Mutations in a nanobody designed against a bacterial M67 family peptidase

Target, a bacterial M67 family peptidase: MKNETLTLAAHLIEAMIEHARNELPNECCGVLIGRYGVFERAIPITSIHPSPDSYFMSPEEQIEIFTELGKSGESFLGIYHSHPDGPAFPSGMDLKLAFHPEAVYLIISLKDRNHPEVRAYRIERENLSEILINTTAG

Starting nanobody, numbered sequentially rather than by an antibody scheme: QVQLVESGGGLVQPRGSLRLSCAASGFTEGFLAMSWYRQAPGKEREMVSTIFIGDGRTNYSDSVKGRFTISRDNAKNTVYLHMNSLKPEDTAVYYCNALLNFYFPWGQGTQVTVSS

All structures and binding changes were predicted by computation, not measured.

Variant 1 introduced p.Phe27Trp in the binder's CDR1 and p.Leu99Ile in its CDR3. Phe27 had rested on target Met93, Lys96, Leu97 and Phe99, and Leu99 on target Pro59, Gln62 and Ile63. Predicted affinity increased over the starting design, making this the running best. Trp27 kept target Met93 and Leu97, and Ile99 kept target Pro59 and Ile63. Binder Asn101 exchanged a backbone hydrogen bond to target His100 for bonds to the backbone of target Tyr55 and Met57. This CDR3 adjustment may have helped, but neither mutation could be credited alone.

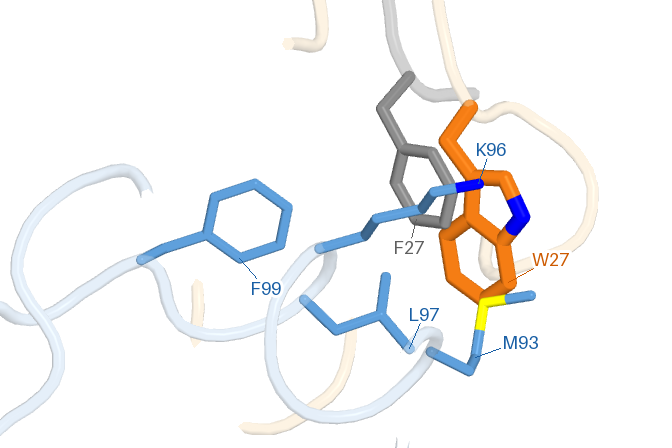
The p.Phe27Trp site (old side chain gray, new orange) with target Met93, Lys96, Leu97 and Phe99 (blue). In every panel, a dashed line is a polar contact in that particular model; the description keeps to bonds found in a majority of the models.

Variant 2 paired p.Phe102Ser with p.Tyr103Leu in CDR3. Phe102 had sat among target Val31, Met57, Gln62, Ile65 and Phe76, while Tyr103 lay against target Phe99. The pair scored far below the running best. No reliable binding pose emerged, plausibly because a small, polar serine could not fill the largely hydrophobic pocket around binder Phe102.

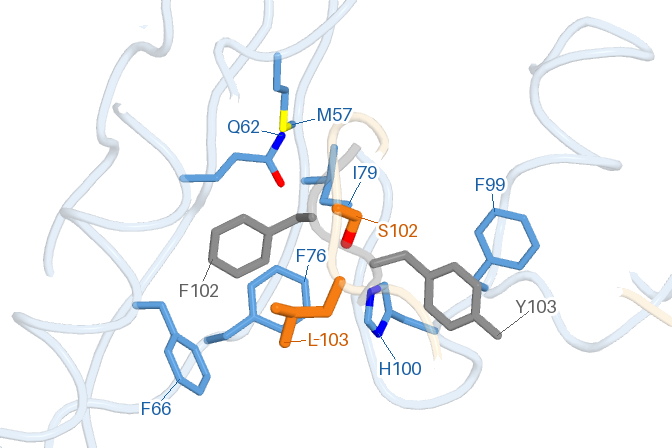
Mutations p.Phe102Ser and p.Tyr103Leu, overlaid on the earlier pose, with target Met57, Phe76 and Phe99.

Variant 3 combined p.Arg57Lys in CDR2 with p.Asn101Arg and p.Phe102Gln in CDR3. Arg57 had formed a salt bridge with target Glu60, Asn101 had bonded to target Tyr55 and Met57, and Phe102 had filled the pocket. Predicted affinity decreased sharply, and the binder's placement became uncertain. Since lysine preserved the charge, the CDR3 mutations seemed the likelier cause.

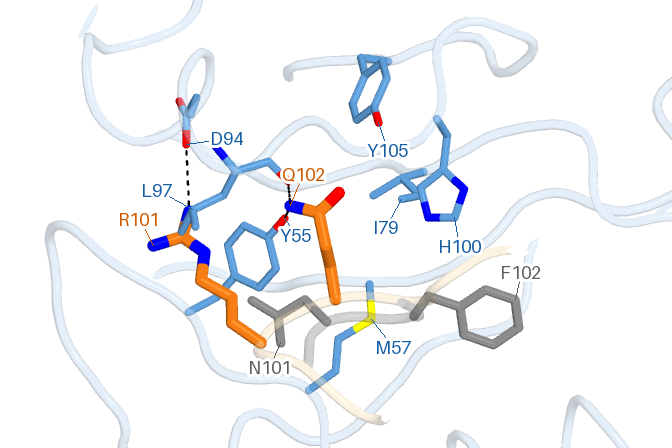
Mutations p.Phe102Gln and p.Asn101Arg with target Tyr55, Met57, Asp94 and His100.

Variant 4 carried only p.Tyr103Gly, replacing the ring that lay on target Phe99. The predicted effect was negative. Gly103 merely grazed target Gln62 and His100, suggesting that the aromatic contact mattered, although glycine may also have loosened the loop.

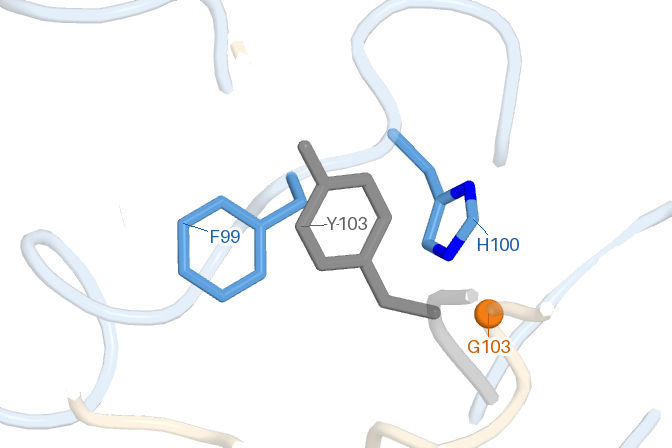
The p.Tyr103Gly site with target Phe99 and His100.

Variant 5 comprised p.Arg57Lys, p.Ile99Gln and p.Asn101Gly. On the target, Arg57 had paired with Glu60, Ile99 had touched Pro59 and Ile63, and Asn101 had bonded to Tyr55 and Met57. It scored far below the running best and could not be placed with confidence. A polar side chain on a nonpolar patch and removal of the asparagine's hydrogen bonds could both have contributed.

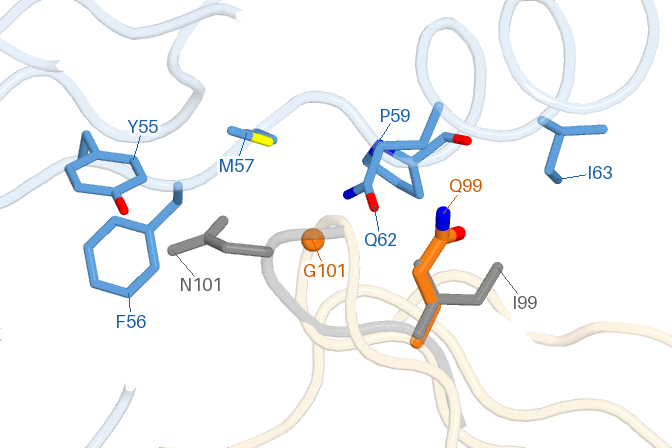
Mutations p.Ile99Gln and p.Asn101Gly, overlaid on the earlier pose, with target Tyr55, Met57, Pro59 and Ile63.

Variant 6 joined p.Leu32Tyr in CDR1 to p.Tyr103Leu. Leu32 had contacted target Ile48, Phe56, Met57 and Pro59, and Tyr103 target Phe99. The predicted effect was strongly negative, leaving no dependable pose. Tyrosine may have been too bulky at position 32, or leucine a poor substitute for the ring at 103.

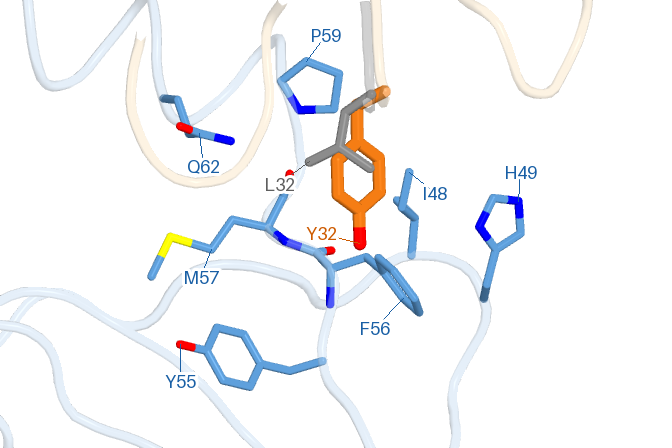
Mutation p.Leu32Tyr, overlaid on the earlier pose, with target Ile48, Phe56, Met57 and Pro59.

Variant 7 contained p.Phe52Leu in CDR2 and p.Phe102Tyr. Phe52 had covered target Pro59 and Glu60, and Phe102 had occupied the pocket. Predicted affinity was essentially unchanged, and the running best was retained. Leu52 touched only target Pro59, and binder Arg57 lost its salt bridge. Tyr102 kept the backbone hydrogen bonds to target Gln62 and His100 and most pocket contacts, suggesting that the pocket tolerated a similar ring.

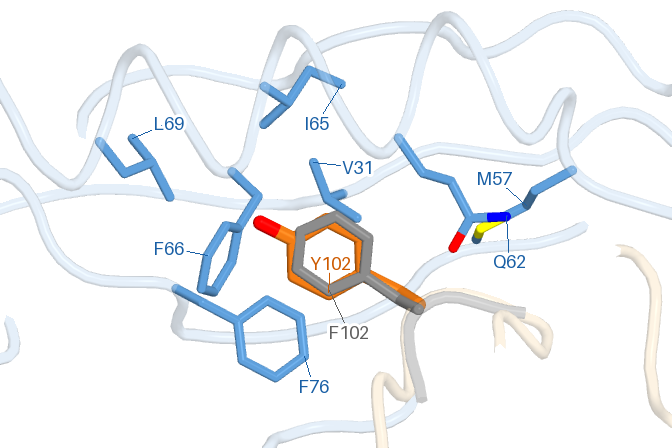
The p.Phe102Tyr site with target Val31, Gln62, Ile65 and Phe76.

Variant 8 altered adjacent CDR3 residues through p.Tyr103Ile and p.Phe104Tyr. Tyr103 had leaned on target Phe99, and Phe104 on target Gln62. Predicted affinity decreased greatly, and the new contacts could not be assigned. Losing the ring at 103 was again a plausible cause, though the added hydroxyl at 104 was not tested separately.

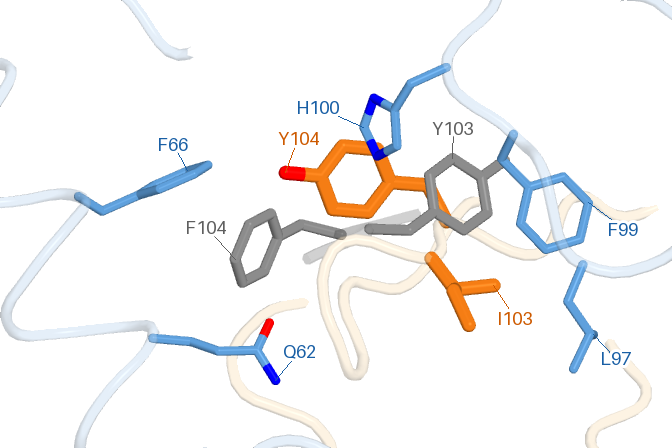
Mutations p.Tyr103Ile and p.Phe104Tyr with target Gln62, Phe66 and Phe99.

Variant 9 made the single mutation p.Leu32Gln, where leucine had met target Ile48, Phe56, Met57 and Pro59. It scored above the running best and replaced it. Gln32 stayed against target Phe56 and Pro59 and added a hydrogen bond to target Gln62. Binder Asn101 and Tyr103 gained backbone bonds to target His100, while some other CDR3 contacts were lost. Glutamine probably suited this site because its slender chain could still pack while its amide reached a polar partner.

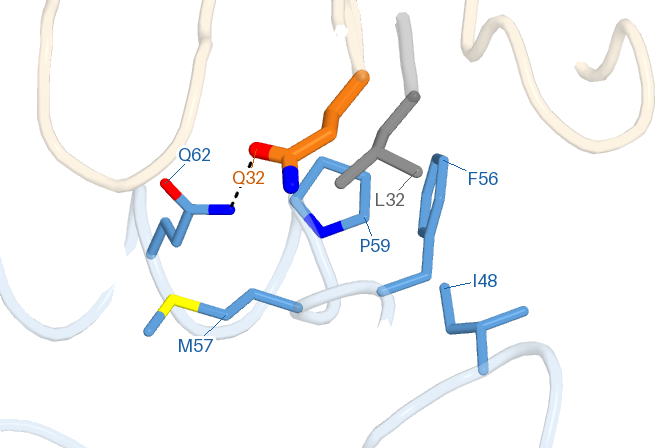
The p.Leu32Gln site with target Phe56, Pro59 and Gln62.

Variant 10 introduced p.Phe102Ile and p.Tyr103Phe. Phe102 had filled the pocket, now including target Ile45, and Tyr103 had touched target Phe99 and His100. The predicted effect was negative. In a shifted pose, Ile102 reached only target Met57 and Ile79, Phe103 moved onto target Phe66 and Phe76, and binder Gln32 lost its hydrogen bond. Hydrophobicity alone therefore seemed insufficient at 102, with the caveat that both residues had changed.

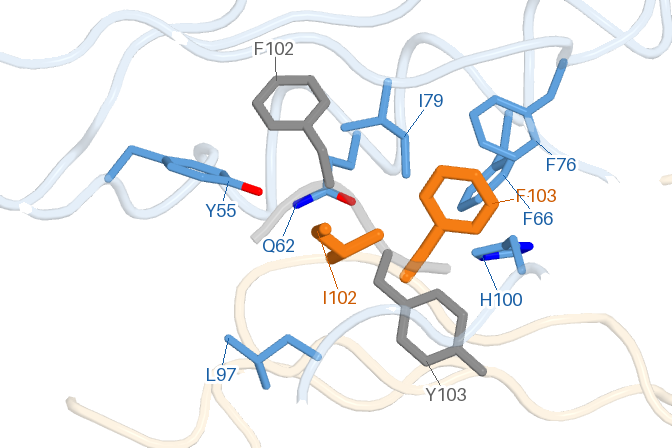
Mutations p.Phe102Ile and p.Tyr103Phe, with the old binder overlaid on the new pose, near target Phe66, Phe76 and Ile79.

Variant 11 carried p.Asn101Pro, at a residue whose backbone had hydrogen-bonded to target His100. Predicted affinity decreased steeply, and no trustworthy pose was found. Proline lacks a backbone amide hydrogen and restricts the chain, so it probably distorted the loop beside binder Phe102.

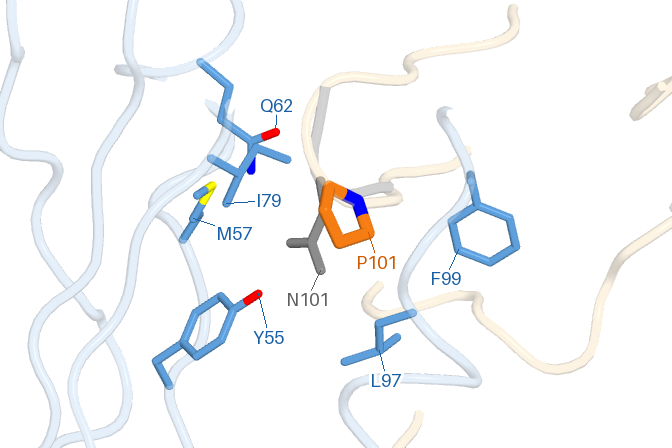
The p.Asn101Pro site with target Tyr55, Met57 and Phe99.

Variant 12 combined p.Arg57Met and p.Phe104Thr. Arg57 had paired with target Glu60, and Phe104 had rested on target Gln62 and Phe66. It scored below the running best. Binder Met57 made no lasting contact, Thr104 kept only target Phe66, and binder Asp55 lay near the similarly charged target Glu60. Charge repulsion, reduced packing or both may have been responsible.

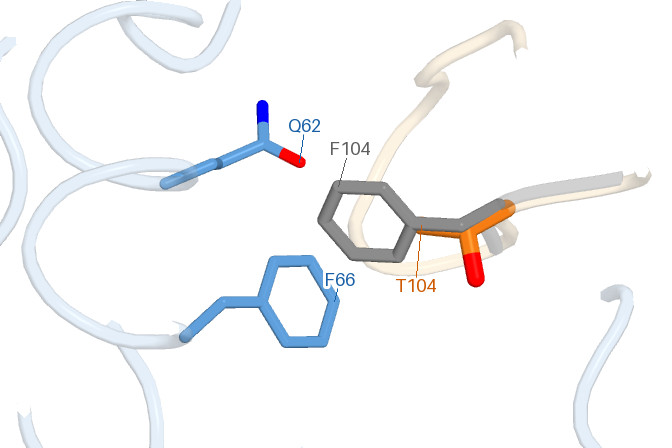
The p.Phe104Thr site with target Gln62 and Phe66.

Variant 13 changed CDR1 through p.Trp27Phe, p.Thr28Ile and p.Gly30Phe. Trp27 had covered target Met93, Leu97 and Phe99, Thr28 had made no stable contact, and Gly30 had only brushed target Leu97. The predicted effect was positive, and all three mutations entered the running best. Phe30 took over the patch that tryptophan had covered, Phe27 retained target Phe99, and Ile28 stayed off the interface. Binder Asn101 also gained a hydrogen bond to target Tyr55. Sharing this hydrophobic surface between two rings was a likely benefit, although no mutation was isolated.

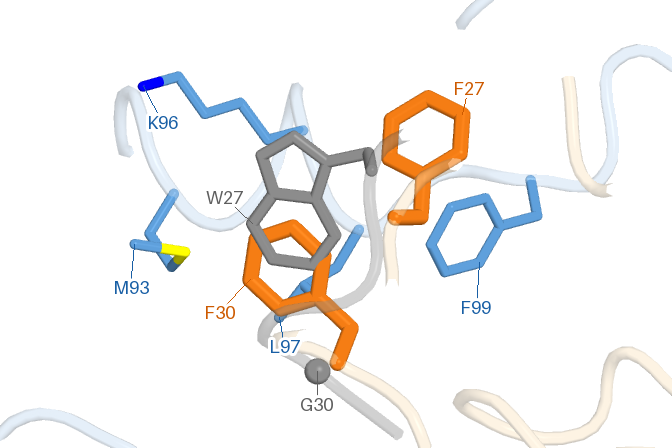
Mutations p.Trp27Phe and p.Gly30Phe with target Met93, Lys96, Leu97 and Phe99.

Variant 14 comprised p.Asn101Met, p.Phe102His and p.Tyr103Trp. Asn101 had contacted target Tyr55, Met57 and Phe99, Phe102 the pocket, and Tyr103 target Phe99 and His100. It scored far below the running best. The pose shifted so that Trp103 entered the pocket, His102 moved to target Tyr55 and Leu97, and Met101 met target Phe56 and Leu97. Refilling the pocket apparently did not offset the rearrangement, which cost binder Gln32 its hydrogen bond and binder Phe30 some packing.

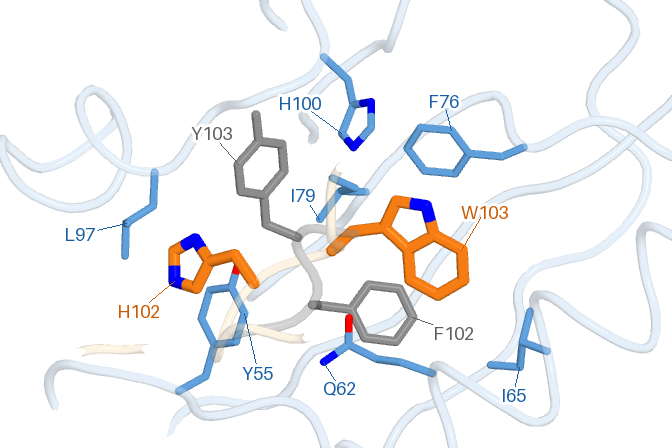
Mutations p.Phe102His and p.Tyr103Trp, with the old binder overlaid on the new pose, near target Tyr55, Ile65 and Phe76.

Variant 15 brought together p.Phe27Tyr, p.Phe52His and p.Phe104Gly. On the target, Phe27 had touched Phe99, Phe52 had covered Pro59 and Glu60, and Phe104 had met Gln62 and Phe66. A large decrease in predicted affinity followed. Tyr27 kept its partner, but His52 lost target Pro59, Gly104 made no steady contact, and binder Tyr103 left target Phe99. Lost nonpolar packing at 52 and 104 offered a plausible explanation.

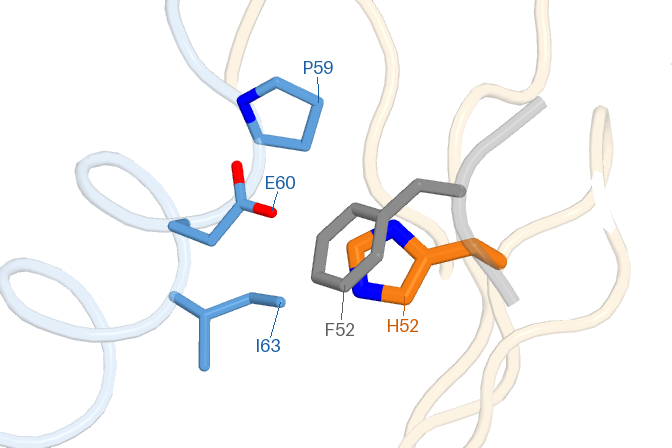
The p.Phe52His site with target Pro59, Glu60 and Ile63.

Variant 16 paired p.Ala33Tyr in CDR1 with p.Asn101Arg. Ala33 had scarcely reached target Pro59, while Asn101 had engaged target Tyr55, Met57 and Phe99. Predicted affinity decreased. Tyr33 packed against target Pro59, and Arg101 bonded to target Tyr55 and formed a salt bridge with target Asp94. These gains did not explain the result, though the larger side chains may have displaced binder Phe27, Gln32 and Phe52, whose contacts changed.

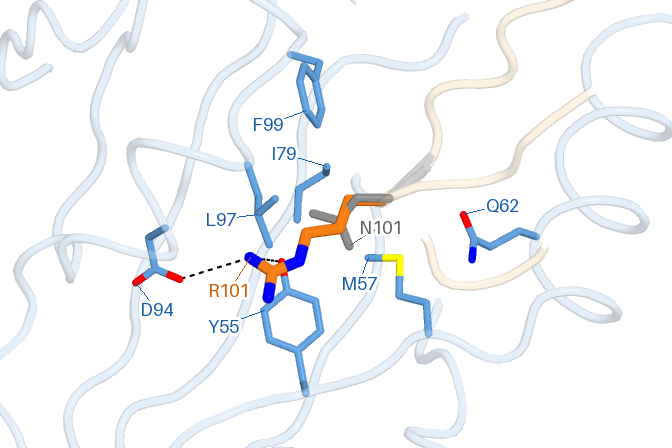
The p.Asn101Arg site with target Tyr55, Asp94 and Leu97.

Variant 17 introduced p.Phe52Asp and p.Tyr103Asp. Phe52 had lain over target Pro59 and Glu60, and Tyr103 against target Phe99 and His100. The predicted effect was strongly negative. Asp52 sat close to target Glu60, probably repelling it, while Asp103 still touched target Phe99 but presented a charge to a nonpolar ring.

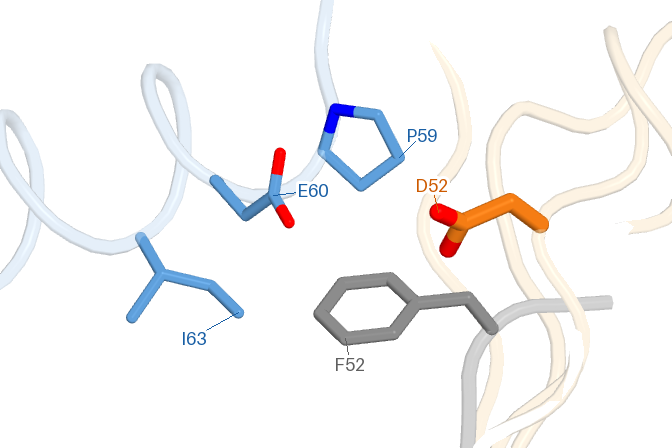
The p.Phe52Asp site with target Pro59, Glu60 and Ile63.

The overall best was variant 13, which scored far above the starting design and had a confidently predicted interface. It carried p.Thr28Ile, p.Gly30Phe, p.Leu32Gln and p.Leu99Ile, with position 27 restored to phenylalanine.

Final nanobody: QVQLVESGGGLVQPRGSLRLSCAASGFIEFFQAMSWYRQAPGKEREMVSTIFIGDGRTNYSDSVKGRFTISRDNAKNTVYLHMNSLKPEDTAVYYCNAILNFYFPWGQGTQVTVSS

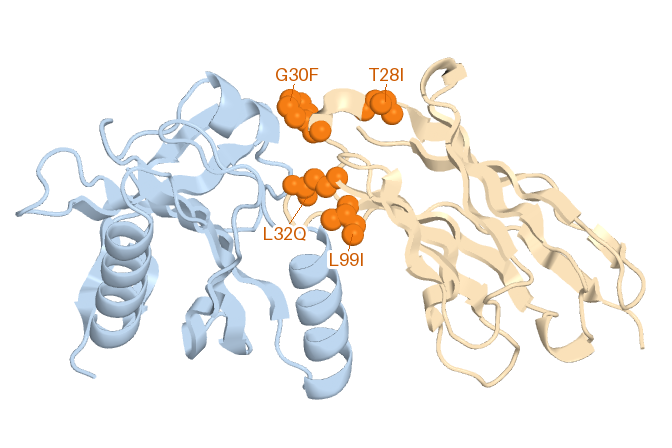
The final complex, with the target pale blue, the binder pale orange and side chains differing from the start as orange spheres.

The predictions favored an aromatic CDR3, with Phe102 (or possibly tyrosine) in the pocket lined by target Val31, Ile65, Leu69 and Phe76, Tyr103 against target Phe99 and His100, and Phe104 against target Gln62 and Phe66. Alongside these they favored a hydrophobic residue at 99 near target Ile63 and a compact, hydrogen-bonding asparagine at 101. In CDR1, the preferred design placed rings at 27 and 30 on the patch of target Met93, Leu97 and Phe99, and glutamine at 32 beside target Gln62, the only gain traced to a single mutation. In CDR2 it kept Phe52 on target Pro59 and Arg57 near target Glu60, although one variant lost that salt bridge without a net predicted cost. The predictions disfavored glycine at 103 and proline at 101. On evidence from combined mutations, they also disfavored small polar or aliphatic replacements for the CDR3 rings, bulky residues at 32 or 101, and negative charge near target Glu60.